# Nanobody contacts on a helical face of an AcrR family regulator

An arginine on a target helix stood at the centre of the modelled site, hydrogen-bonded to a run of backbone from the nanobody's CDR3 loop. The target was an AcrR family transcriptional regulator from Helcobacillus. All structures and effects on binding were computed predictions, not measurements.

Target sequence: MPKIVDHDQRRSEIADATIRVIARDGIQRTSVRAVLAETGMSSGALRHYFPSHTDLLRFASIHLNARSEGRVRTARLAGHRSPADQVIAMCEALLPLDEPRREDIRAYAQLAALDGADAQYRADAAPGVGRLARICVELLDPSGRLPEDRRRILADRLHWALDGIAAQEVLFPGHMNAATMRSALREVIEDLVREIEAAAAR

Starting nanobody (VHH): QVQLVEYGGGSVQAGGYLRLSCVASGSISGLNYMGWYRQAPGKERELVASITKFNVKNYADSVKGRFTISRDNAKNTVYLQMNSLKPEDTAVYYCAAAEGIIDGPPYWGQGTQVTVSS

Predicted complex (target, then binder):
Amino acid sequence: MPKIVDHDQRRSEIADATIRVIARDGIQRTSVRAVLAETGMSSGALRHYFPSHTDLLRFASIHLNARSEGRVRTARLAGHRSPADQVIAMCEALLPLDEPRREDIRAYAQLAALDGADAQYRADAAPGVGRLARICVELLDPSGRLPEDRRRILADRLHWALDGIAAQEVLFPGHMNAATMRSALREVIEDLVREIEAAAAR
Amino acid sequence: QVQLVEYGGGSVQAGGYLRLSCVASGSISGLNYMGWYRQAPGKERELVASITKFNVKNYADSVKGRFTISRDNAKNTVYLQMNSLKPEDTAVYYCAAAEGIIDGPPYWGQGTQVTVSS
């Protein structure tokens, strides 16, 4: 089979490796040398794709967001028995329920903690969880039964719950198991549904 | 408005291969997410493979190593190369697309039947 050079695939592989280093060792220890060791590449080969370390970290941040949001889109498009089940699956895509998702959350926290170094990195690393939460409330209330200010508040509550679970895993790894996280999420979503139904009865 | 048309479905024997394509047309400014989903009778629609404009690929575990997704952004076309086909791959295969990765409405094709006989 003839080999077709896929430079986009190579960039994605380098970004995946860089994310692993960030998640494992932290952003401060994610040197060019550490990335070379993780990828097995020569310095010249790496520089071909990413002329500077800054370029590499920026692309890793963008790639991390795309990785996480792709899981959310996939969960949204899969078949579900109810809007609540759809929303639960979308939120679970961003929870630390397995090692790949834990890796993403740890890398994300490291990139987000880069507040004083570069505003563009912070902007590129900014979580989409608030946007996810707004989409989730829209899916739970498609006819717009809630007033706009209530929809915003419900979205904020979901957003903060998801952030709280993620932060707990970063600060205290393994303290909360997957079953507990799933149960907590389900209760949050059920509370939102009840409030939407109560507002509709008004 | 975006229209998706699937090509390449059909019947093959187990161990065979097929290549699906999906061409997007209409009012397109950019499709950040494209993918293939399938639905067998009595089952929920499930992911087969997806690809973002940043070349982030995702595969169902059942097809990893056998199926390859790719896209041609210039033609707004996504491909699915299906190798080592099994009878359990029998389903209607749907192309999906969206302008945003997580936001905005999804677009669906009409589906193309893939049948793998033993």
């Amino acid at each position: 089979m003839p080999k077709i050079v896929d430079h986009d695939q190579r960039r994605s592989e380098i970004a995946d490796a860089t994310i692993r280093v960030i998640a494992r060792d932290g952003i401060q220890r994610t040197s060019v040398r550490a990335v070379l060791a993780e990828t097995g590449m020569s310095s010249g080969a790496l520089r071909h794709y990413f002329p500077s370390h800054t370029d590499l970290l920026r692309f890793a941040s963008i790639h991390l967001n795309a990785r996480s949001e792709g899981r959310v889109r996939t969960a949204r498009l899969a078949g579900h028995r109810s809007p609540a089940d759809q929303v639960i699956a979308m939120c679970e895509a961003l929870l630390p329920l397995d090692e790949p998702r834990r890796e993403d959350i740890r890398a994300y926290a490291q990139l987000a903690a880069l507040d004083g170094a570069d505003a563009q990195y912070r902007a590129d690393a900014a979580p989409g969880v608030g946007r996810l939460a707004r989409i989730c409330v829209e899916l739970l209330d498609p006819s717009g039964r809630l007033p706009e200010d209530r929809r915003r508040i419900l979205a904020d509550r979901l957003h903060w719950a998801l952030d709280g679970i993620a932060a707990q895993e970063v600060l205290f790894p393994g303290h909360m198991n997957a079953a507990t996280m799933r149960s907590a999420l389900r209760e949050v979503i059920e509370d939102l549904v009840r409030e939407i139904e109560a507002a509709a009865a008004r | 408005q975006v229209q998706l048309v699937e090509y390449g479905g059909g019947s093959v024997q187990a161990g065979g291969y097929l290549r699906l394509s999906c061409v997007a047309s209409g009012s397109i400014s950019g499709l950040n997410y494209m993918g293939w989903y399938r639905q067998a009778p009595g089952k929920e629609r499930e992911l087969v493979a997806s690809i973002t404009k940043f070349n982030v690929k995702n595969y169902a575990d059942s097809v990893k190593g056998r199926f390859t997704i790719s896209r041609d952004n210039a033609k707004n076309t996504v491909y699915l190369q299906m190798n080592s086909l099994k009878p359990e791959d029998t389903a209607v295969y749907y192309c999906a697309a969206a302008e945003g990765i997580i936001d905005g409405p999804p677009y669906w094709g009409q589906g193309t039947q893939v049948t793998v006989s033993s």

Numbering was sequential along each chain, without an antibody scheme. The central arginine was the target's Arg73. One helical turn away, target Leu77 lay against the binder's Tyr33, Tyr37, Pro106 and Trp108, while CDR2 reached toward target Asp8, Gln9 and the stretch from Ile62 to Arg67. Each round applied mutations to the baseline, the best design up to that point.

## The face around Arg73 and Leu77

Round 1 introduced G104D in CDR3, where the glycine backbone had hydrogen-bonded to target Arg73. Predicted affinity fell sharply, and no reliable complex emerged. Although aspartate can pair with arginine, the loop may have needed glycine's conformational freedom more than a complementary charge.

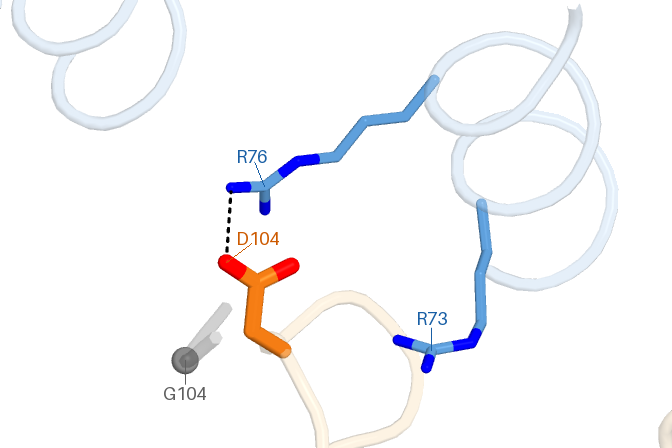
G104D beside target Arg73 and Arg76, with the old residue in gray, the new side chain in orange and target residues in blue. Each close-up shows one of several predicted models, with close polar atoms joined by dashes; the text goes by what most predictions agree on, which may be fewer bonds.

Round 2 combined Y33R in CDR1 with A96F in CDR3. Tyr33 had rested on target Arg73 and Leu77 and hydrogen-bonded to Thr74, whereas Ala96 only grazed Leu77. The modelled interaction became far weaker, with no dependable pose. A positive charge beside Arg73 or crowding by phenylalanine could have been responsible.

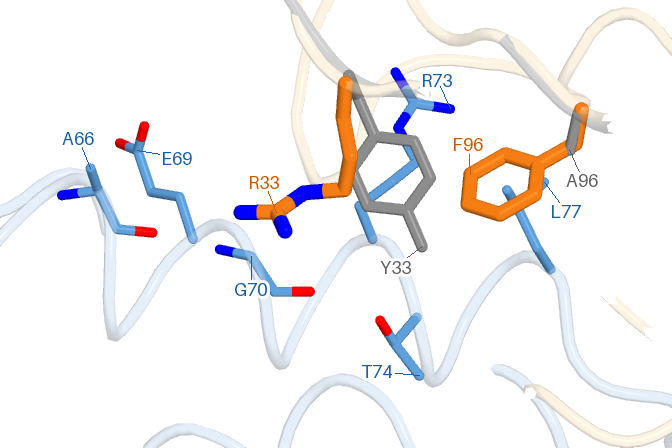
Y33R and A96F, overlaid on the earlier pose, near target Arg73, Thr74 and Leu77.

Round 3 tested G100L, at another CDR3 glycine whose backbone bonded to target Arg73. The mutation was predicted to be very harmful, and the binder could not be placed with confidence. A bulky side chain probably interfered with the loop's close approach to the arginine.

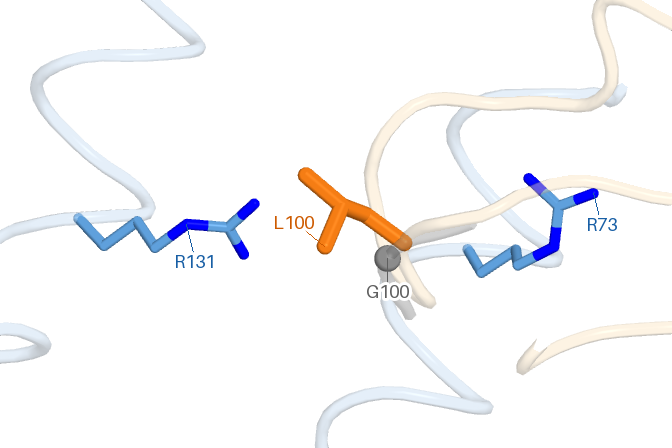
G100L near target Arg73 and Arg131.

Round 4 paired S50K in CDR2 with I102M in CDR3. Ser50 had made marginal contact with target Thr74. Ile102 had nestled against target Glu69, Val72 and Ile135, its backbone bonding to Arg73 and Arg76. The pair came out far behind in the prediction, without a credible pose. Either a poorly accommodated lysine or the loss of isoleucine's branched shape might explain this.

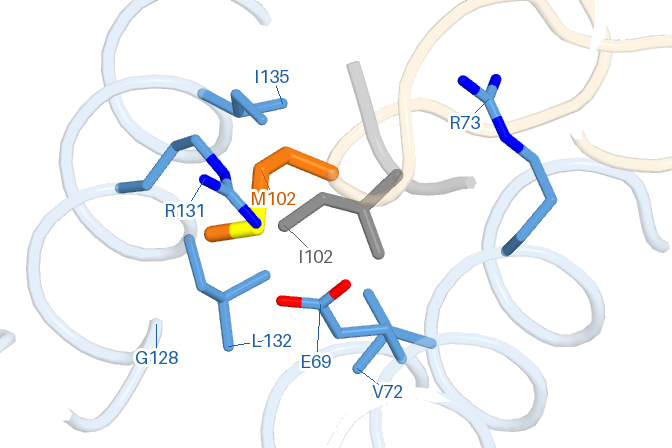
I102M, overlaid on the earlier pose, among target Glu69, Val72, Leu132 and Ile135.

## The flanks and the centre of the site

Round 5 altered both flanks with N55Q and P106Q. Asn55 had touched target Asp8 and hydrogen-bonded to Gln9, and Pro106 had covered Leu77. The mutations were predicted to destabilize the complex severely, leaving its geometry uncertain. Glutamine may have overreached at position 55, or supplied too little rigidity and nonpolar surface at 106.

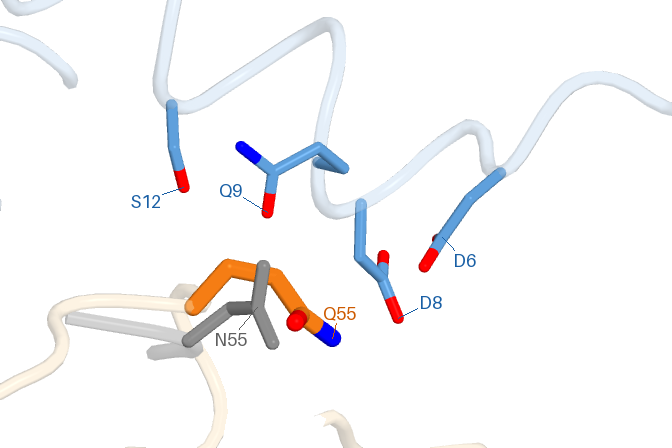
N55Q near target Asp8, Gln9 and Ser12.

Round 6 changed CDR3 through A98P, G100N and I101L. Ala98 had brushed target Arg73, the backbones of Gly100 and Ile101 had bonded to it, and Ile101 had also contacted Ala66 and Glu69. Predicted affinity dropped steeply, and no convincing arrangement was found. Losing Gly100 could have sufficed, as in round 3, although proline might also have distorted the loop.

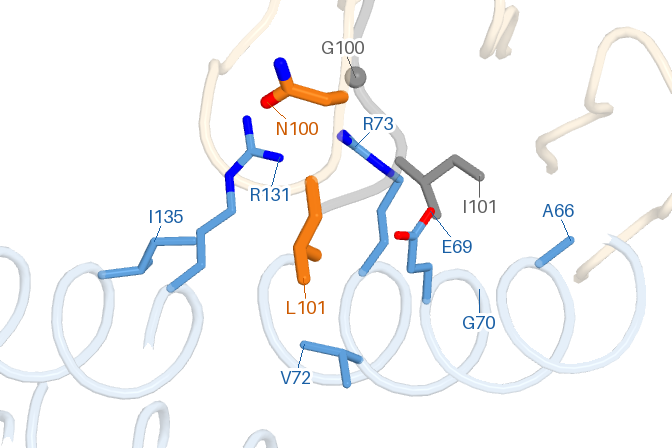
I101L and G100N near target Ala66, Glu69 and Arg73.

Round 7 applied Y33E alone, replacing the tyrosine that contacted target Arg73, Thr74 and Leu77. The modelled interaction weakened greatly and yielded no trustworthy pose. A negative charge near Arg73 apparently could not substitute for a ring that covered nonpolar surface while offering a hydroxyl.

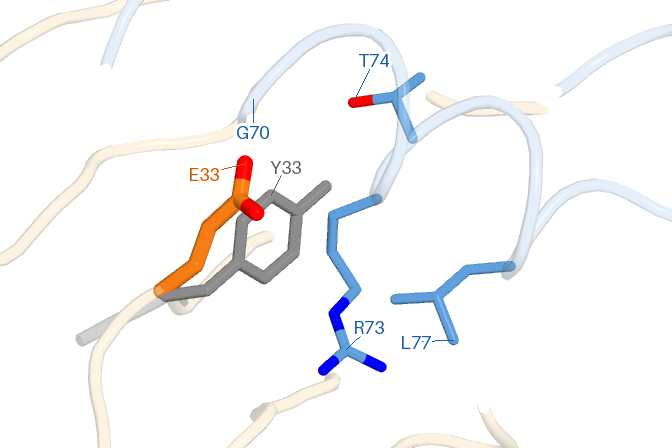
Y33E, overlaid on the earlier pose, beside target Arg73, Thr74 and Leu77.

## The CDR3 tip and its surroundings

Round 8 made I102Y at the isoleucine lodged against target Glu69, Val72 and Ile135. This variant finished far behind in the prediction, with its placement unresolved. The largely nonpolar recess may have been a poor match for tyrosine's flat ring and polar tip.

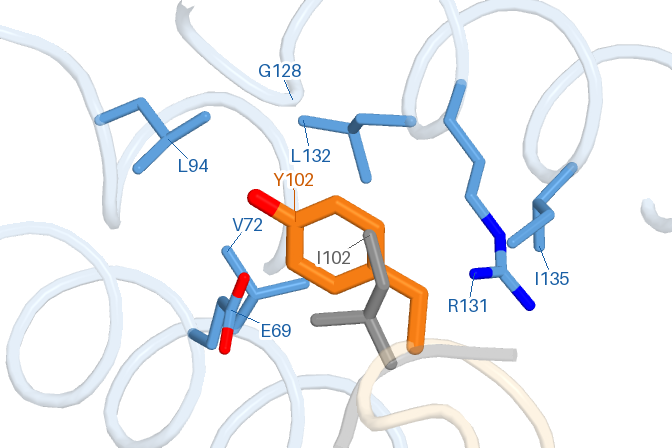
I102Y among target Val72, Leu132 and Ile135.

Round 9 made the neighbouring mutation I101Y, where isoleucine had contacted target Ala66 and Glu69 and bonded to Arg73 through its backbone. Predicted affinity rose, and the variant became the baseline. Tyr101 kept the backbone bond and the Glu69 contact while extending to target Gly128 and Arg131. Binder Asp103 exchanged its bond to Arg73 for a salt bridge with Arg131, Ile102 reached target Leu132, and Tyr33 reached Gly70. The ring probably helped by bridging to a second target helix.

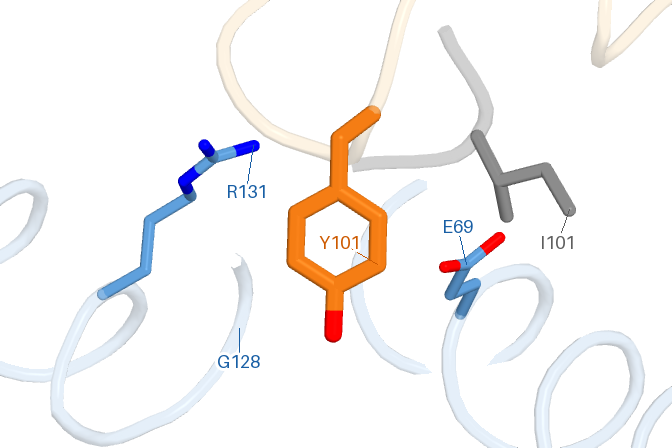
I101Y near target Glu69, Gly128 and Arg131, with the old binder overlaid on the new pose.

Round 10 combined Y33N, V56P and G100R. Tyr33 had contacted target Gly70, Arg73, Thr74 and Leu77, Val56 had sat on His63, Ala66 and Arg67, and Gly100 now only skimmed Arg73. The set was predicted to be highly harmful, and no pose could be trusted. Positions 33 and 100 had each proved sensitive alone, so the proline's effect could not be judged.

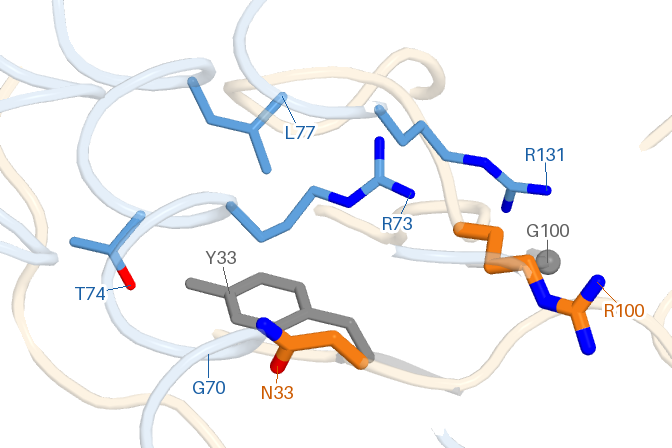
G100R and Y33N, overlaid on the earlier pose, near target Arg73, Thr74 and Leu77.

## CDR2 along the target helix

Round 11 introduced T52L and K53R. Thr52 had scarcely met target Ala66, and Lys53 had no persistent partner. The modelled interaction grew stronger, and both mutations were carried forward. Leu52 settled on target Gly70, Arg53 lightly touched Ile62, and the backbone of binder Phe54 bonded to Ser12. Meanwhile the binder's Phe54, Asn55 and Val56 lost their links to target Ala66, Gln9 and Arg67, respectively. Leucine may have filled space over the small glycine, but its contribution was not isolated.

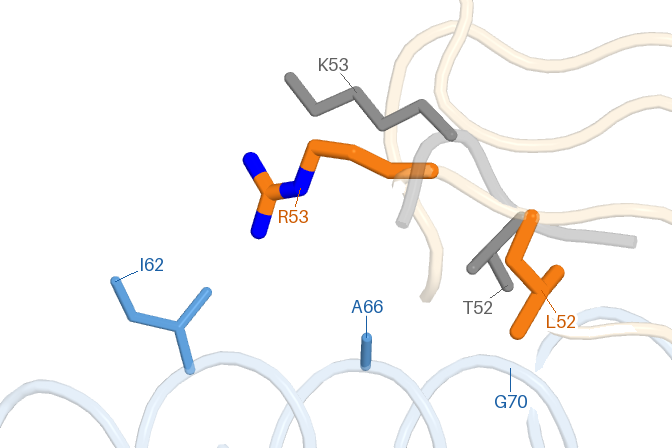
T52L and K53R near target Ile62, Ala66 and Gly70.

Round 12 joined F54Y with P106A. Phe54 had leaned on target Phe59 and Ile62, with its backbone bonded to Ser12, and Pro106 had lain on Leu77. Predicted affinity fell drastically, without a well-defined complex. The added hydroxyl may have fitted poorly, though this round shared the removal of Pro106 with round 5, making that a plausible common cause.

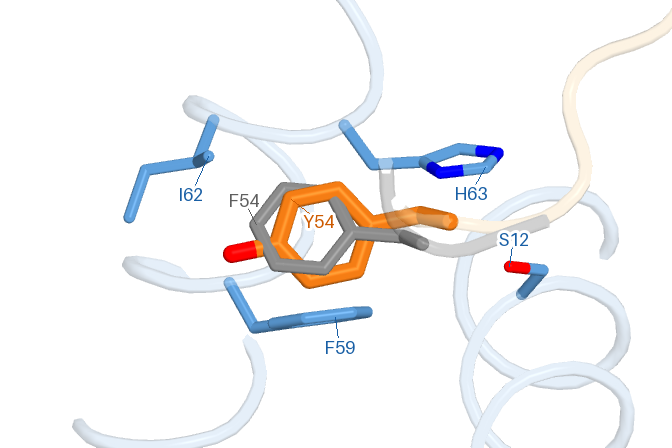
F54Y beside target Ser12, Phe59 and Ile62.

Round 13 comprised L31I, F54G and P105T. Of the replaced residues, only Phe54 had lasting contacts, with target Ser12, Phe59 and Ile62. The variant came out ahead in the prediction and became the baseline. Gly54 only grazed target Ser12 and His63, and Ile31 and Thr105 had no stable partners. However, binder Asn32 gained a hydrogen bond to Arg73, and Leu52 shifted from Gly70 onto Glu69 and Arg73. Contacts from binder Ala98 to Arg73 and Ile102 to Glu69 disappeared. The loops may have reseated more favorably, though no single mutation could be credited.

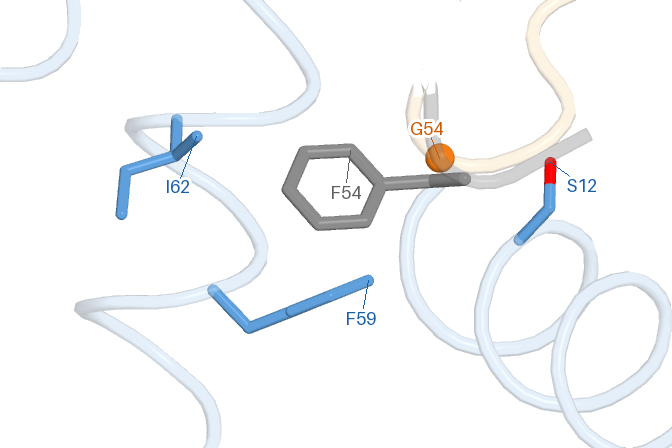
F54G beside target Ser12, Phe59 and Ile62.

## Side chains bordering the central helix

Round 14 paired N58S with I102W. Asn58 had lightly touched target Gly70, Arg71 and Thr74, while Ile102 had packed against Val72, Arg73, Leu132 and Ile135 and bonded to Arg76 through its backbone. The modelled interaction weakened. Ser58 made no lasting contact, and Trp102 added Glu69 and Arg131 but left Arg73. Also lost were the binder's Tyr33 bond to Thr74, Leu52 contact with Arg73 and Arg53 salt bridge to Glu69. Tryptophan was thus accommodated, but perhaps by displacing the rest of the binder.

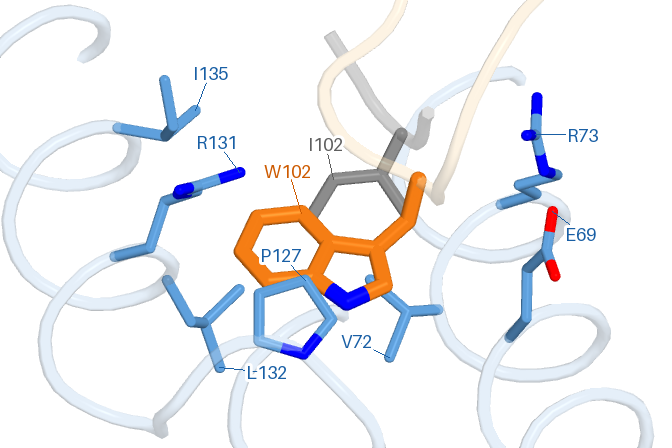
I102W among target Glu69, Val72, Arg131, Leu132 and Ile135.

Round 15 combined N32D and V56W. Asn32 had hydrogen-bonded to target Arg73, and Val56 had rested on His63, Ala66 and Arg67. The pair was predicted to destabilize the complex. Asp32 formed a salt bridge with Arg73, and Trp56 left Ala66 while spreading to Gly70 and Arg71. However, binder Leu52 lost Glu69 and Arg73, and Arg53 lost its salt bridge, suggesting that the large ring may have pushed CDR2 out of place.

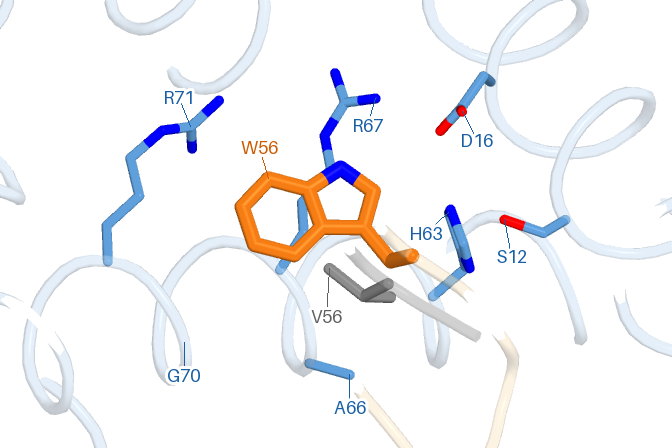
V56W near target His63, Arg67, Gly70 and Arg71.

Round 16 tested Y33K at the tyrosine spanning target Arg73, Thr74 and Leu77. The variant fell far behind in the prediction and had no reliable pose. Because glutamate had also been very harmful in the model, the missing tyrosine seemed a better explanation than the sign of the charge.

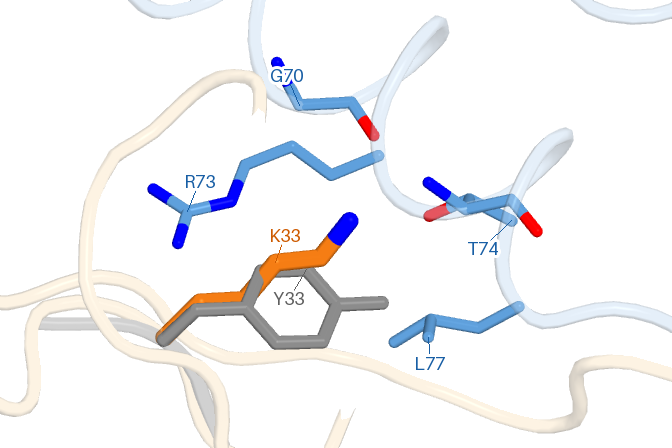
Y33K, overlaid on the earlier pose, beside target Arg73, Thr74 and Leu77.

Round 17 introduced N58E, where asparagine had only brushed target Gly70, Arg71 and Thr74. The mutation was predicted to be harmless but no real help, and it was not retained. Glu58 contacted Arg71 and hydrogen-bonded to Thr74, while binder Glu99 lost a backbone bond to Arg73. These changes may have offset each other.

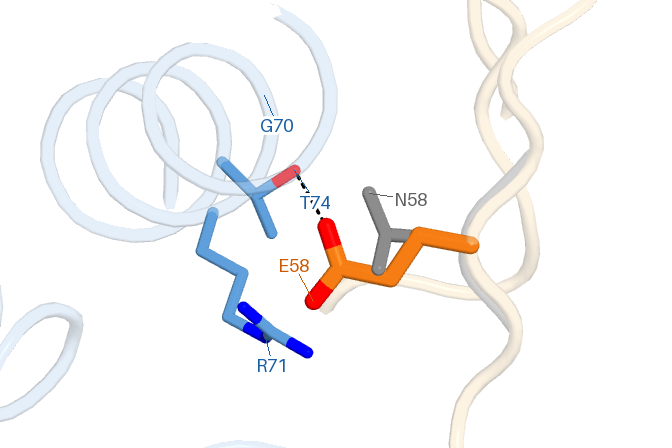
N58E near target Gly70, Arg71 and Thr74.

Round 18 applied V56Q to the valine seated on target His63, Ala66 and Arg67. Predicted affinity fell. Gln56 hydrogen-bonded to His63 and still touched Arg67, but it left Ala66, and the binder's Leu52 and Arg53 lost the same contacts as in round 15. That recurrence suggested that compact valine helped hold CDR2 against the helix.

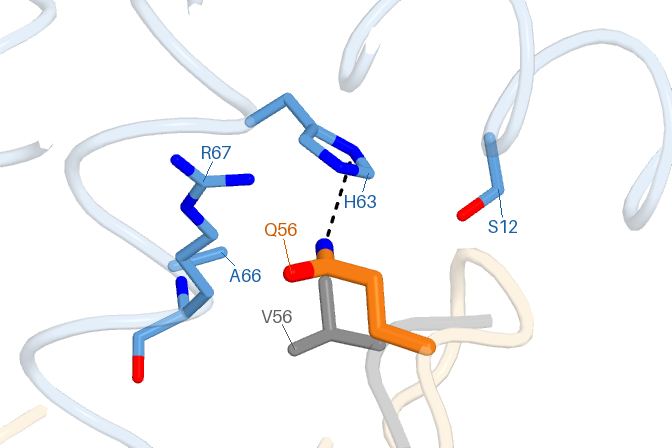
V56Q near target His63, Ala66 and Arg67.

## The interface as a whole

The best design was that of round 13, carrying L31I, T52L, K53R, F54G, I101Y and P105T. It came out far ahead of the starting nanobody in the prediction, with a confidently modelled interface.

Final nanobody: QVQLVEYGGGSVQAGGYLRLSCVASGSISGINYMGWYRQAPGKERELVASILRGNVKNYADSVKGRFTISRDNAKNTVYLQMNSLKPEDTAVYYCAAAEGYIDGTPYWGQGTQVTVSS

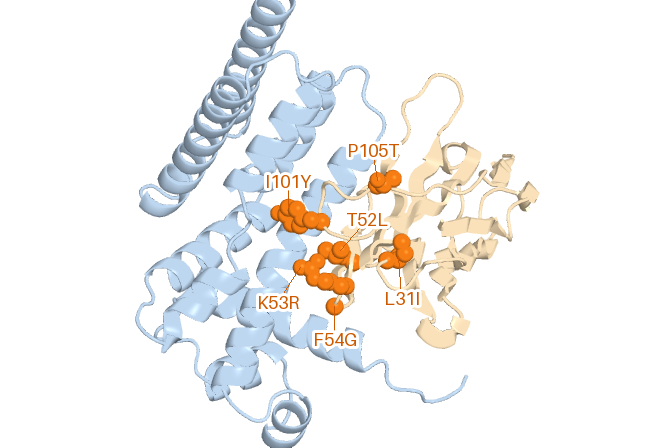
The final complex, with the target in pale blue, the binder in pale orange and side chains that differ from the start as orange spheres.

The predictions favored a binder that surrounded target Arg73 with hydrogen bonds from Asn32 and the CDR3 backbone, keeping glycine at positions 100 and 104. Target Leu77 was best covered by Tyr33, which also bonded to Thr74, together with Tyr37, Pro106 and Trp108. At the CDR3 tip, the preferred arrangement had aromatic Tyr101 against target Glu69 and Arg131, branched Ile102 among Val72, Leu132 and Ile135, and acidic Asp103 paired with Arg131. In CDR2, it had nonpolar Leu52 and compact Val56 on the helix, with Arg53 paired to target Glu69 and no need for a ring at position 54.

The predictions argued against charged replacements for Tyr33, side chains at the two CDR3 glycines, aromatic residues at 102 and longer residues at 56. Added hydrogen bonds or salt bridges brought no predicted gain when neighbouring contacts were lost along the way.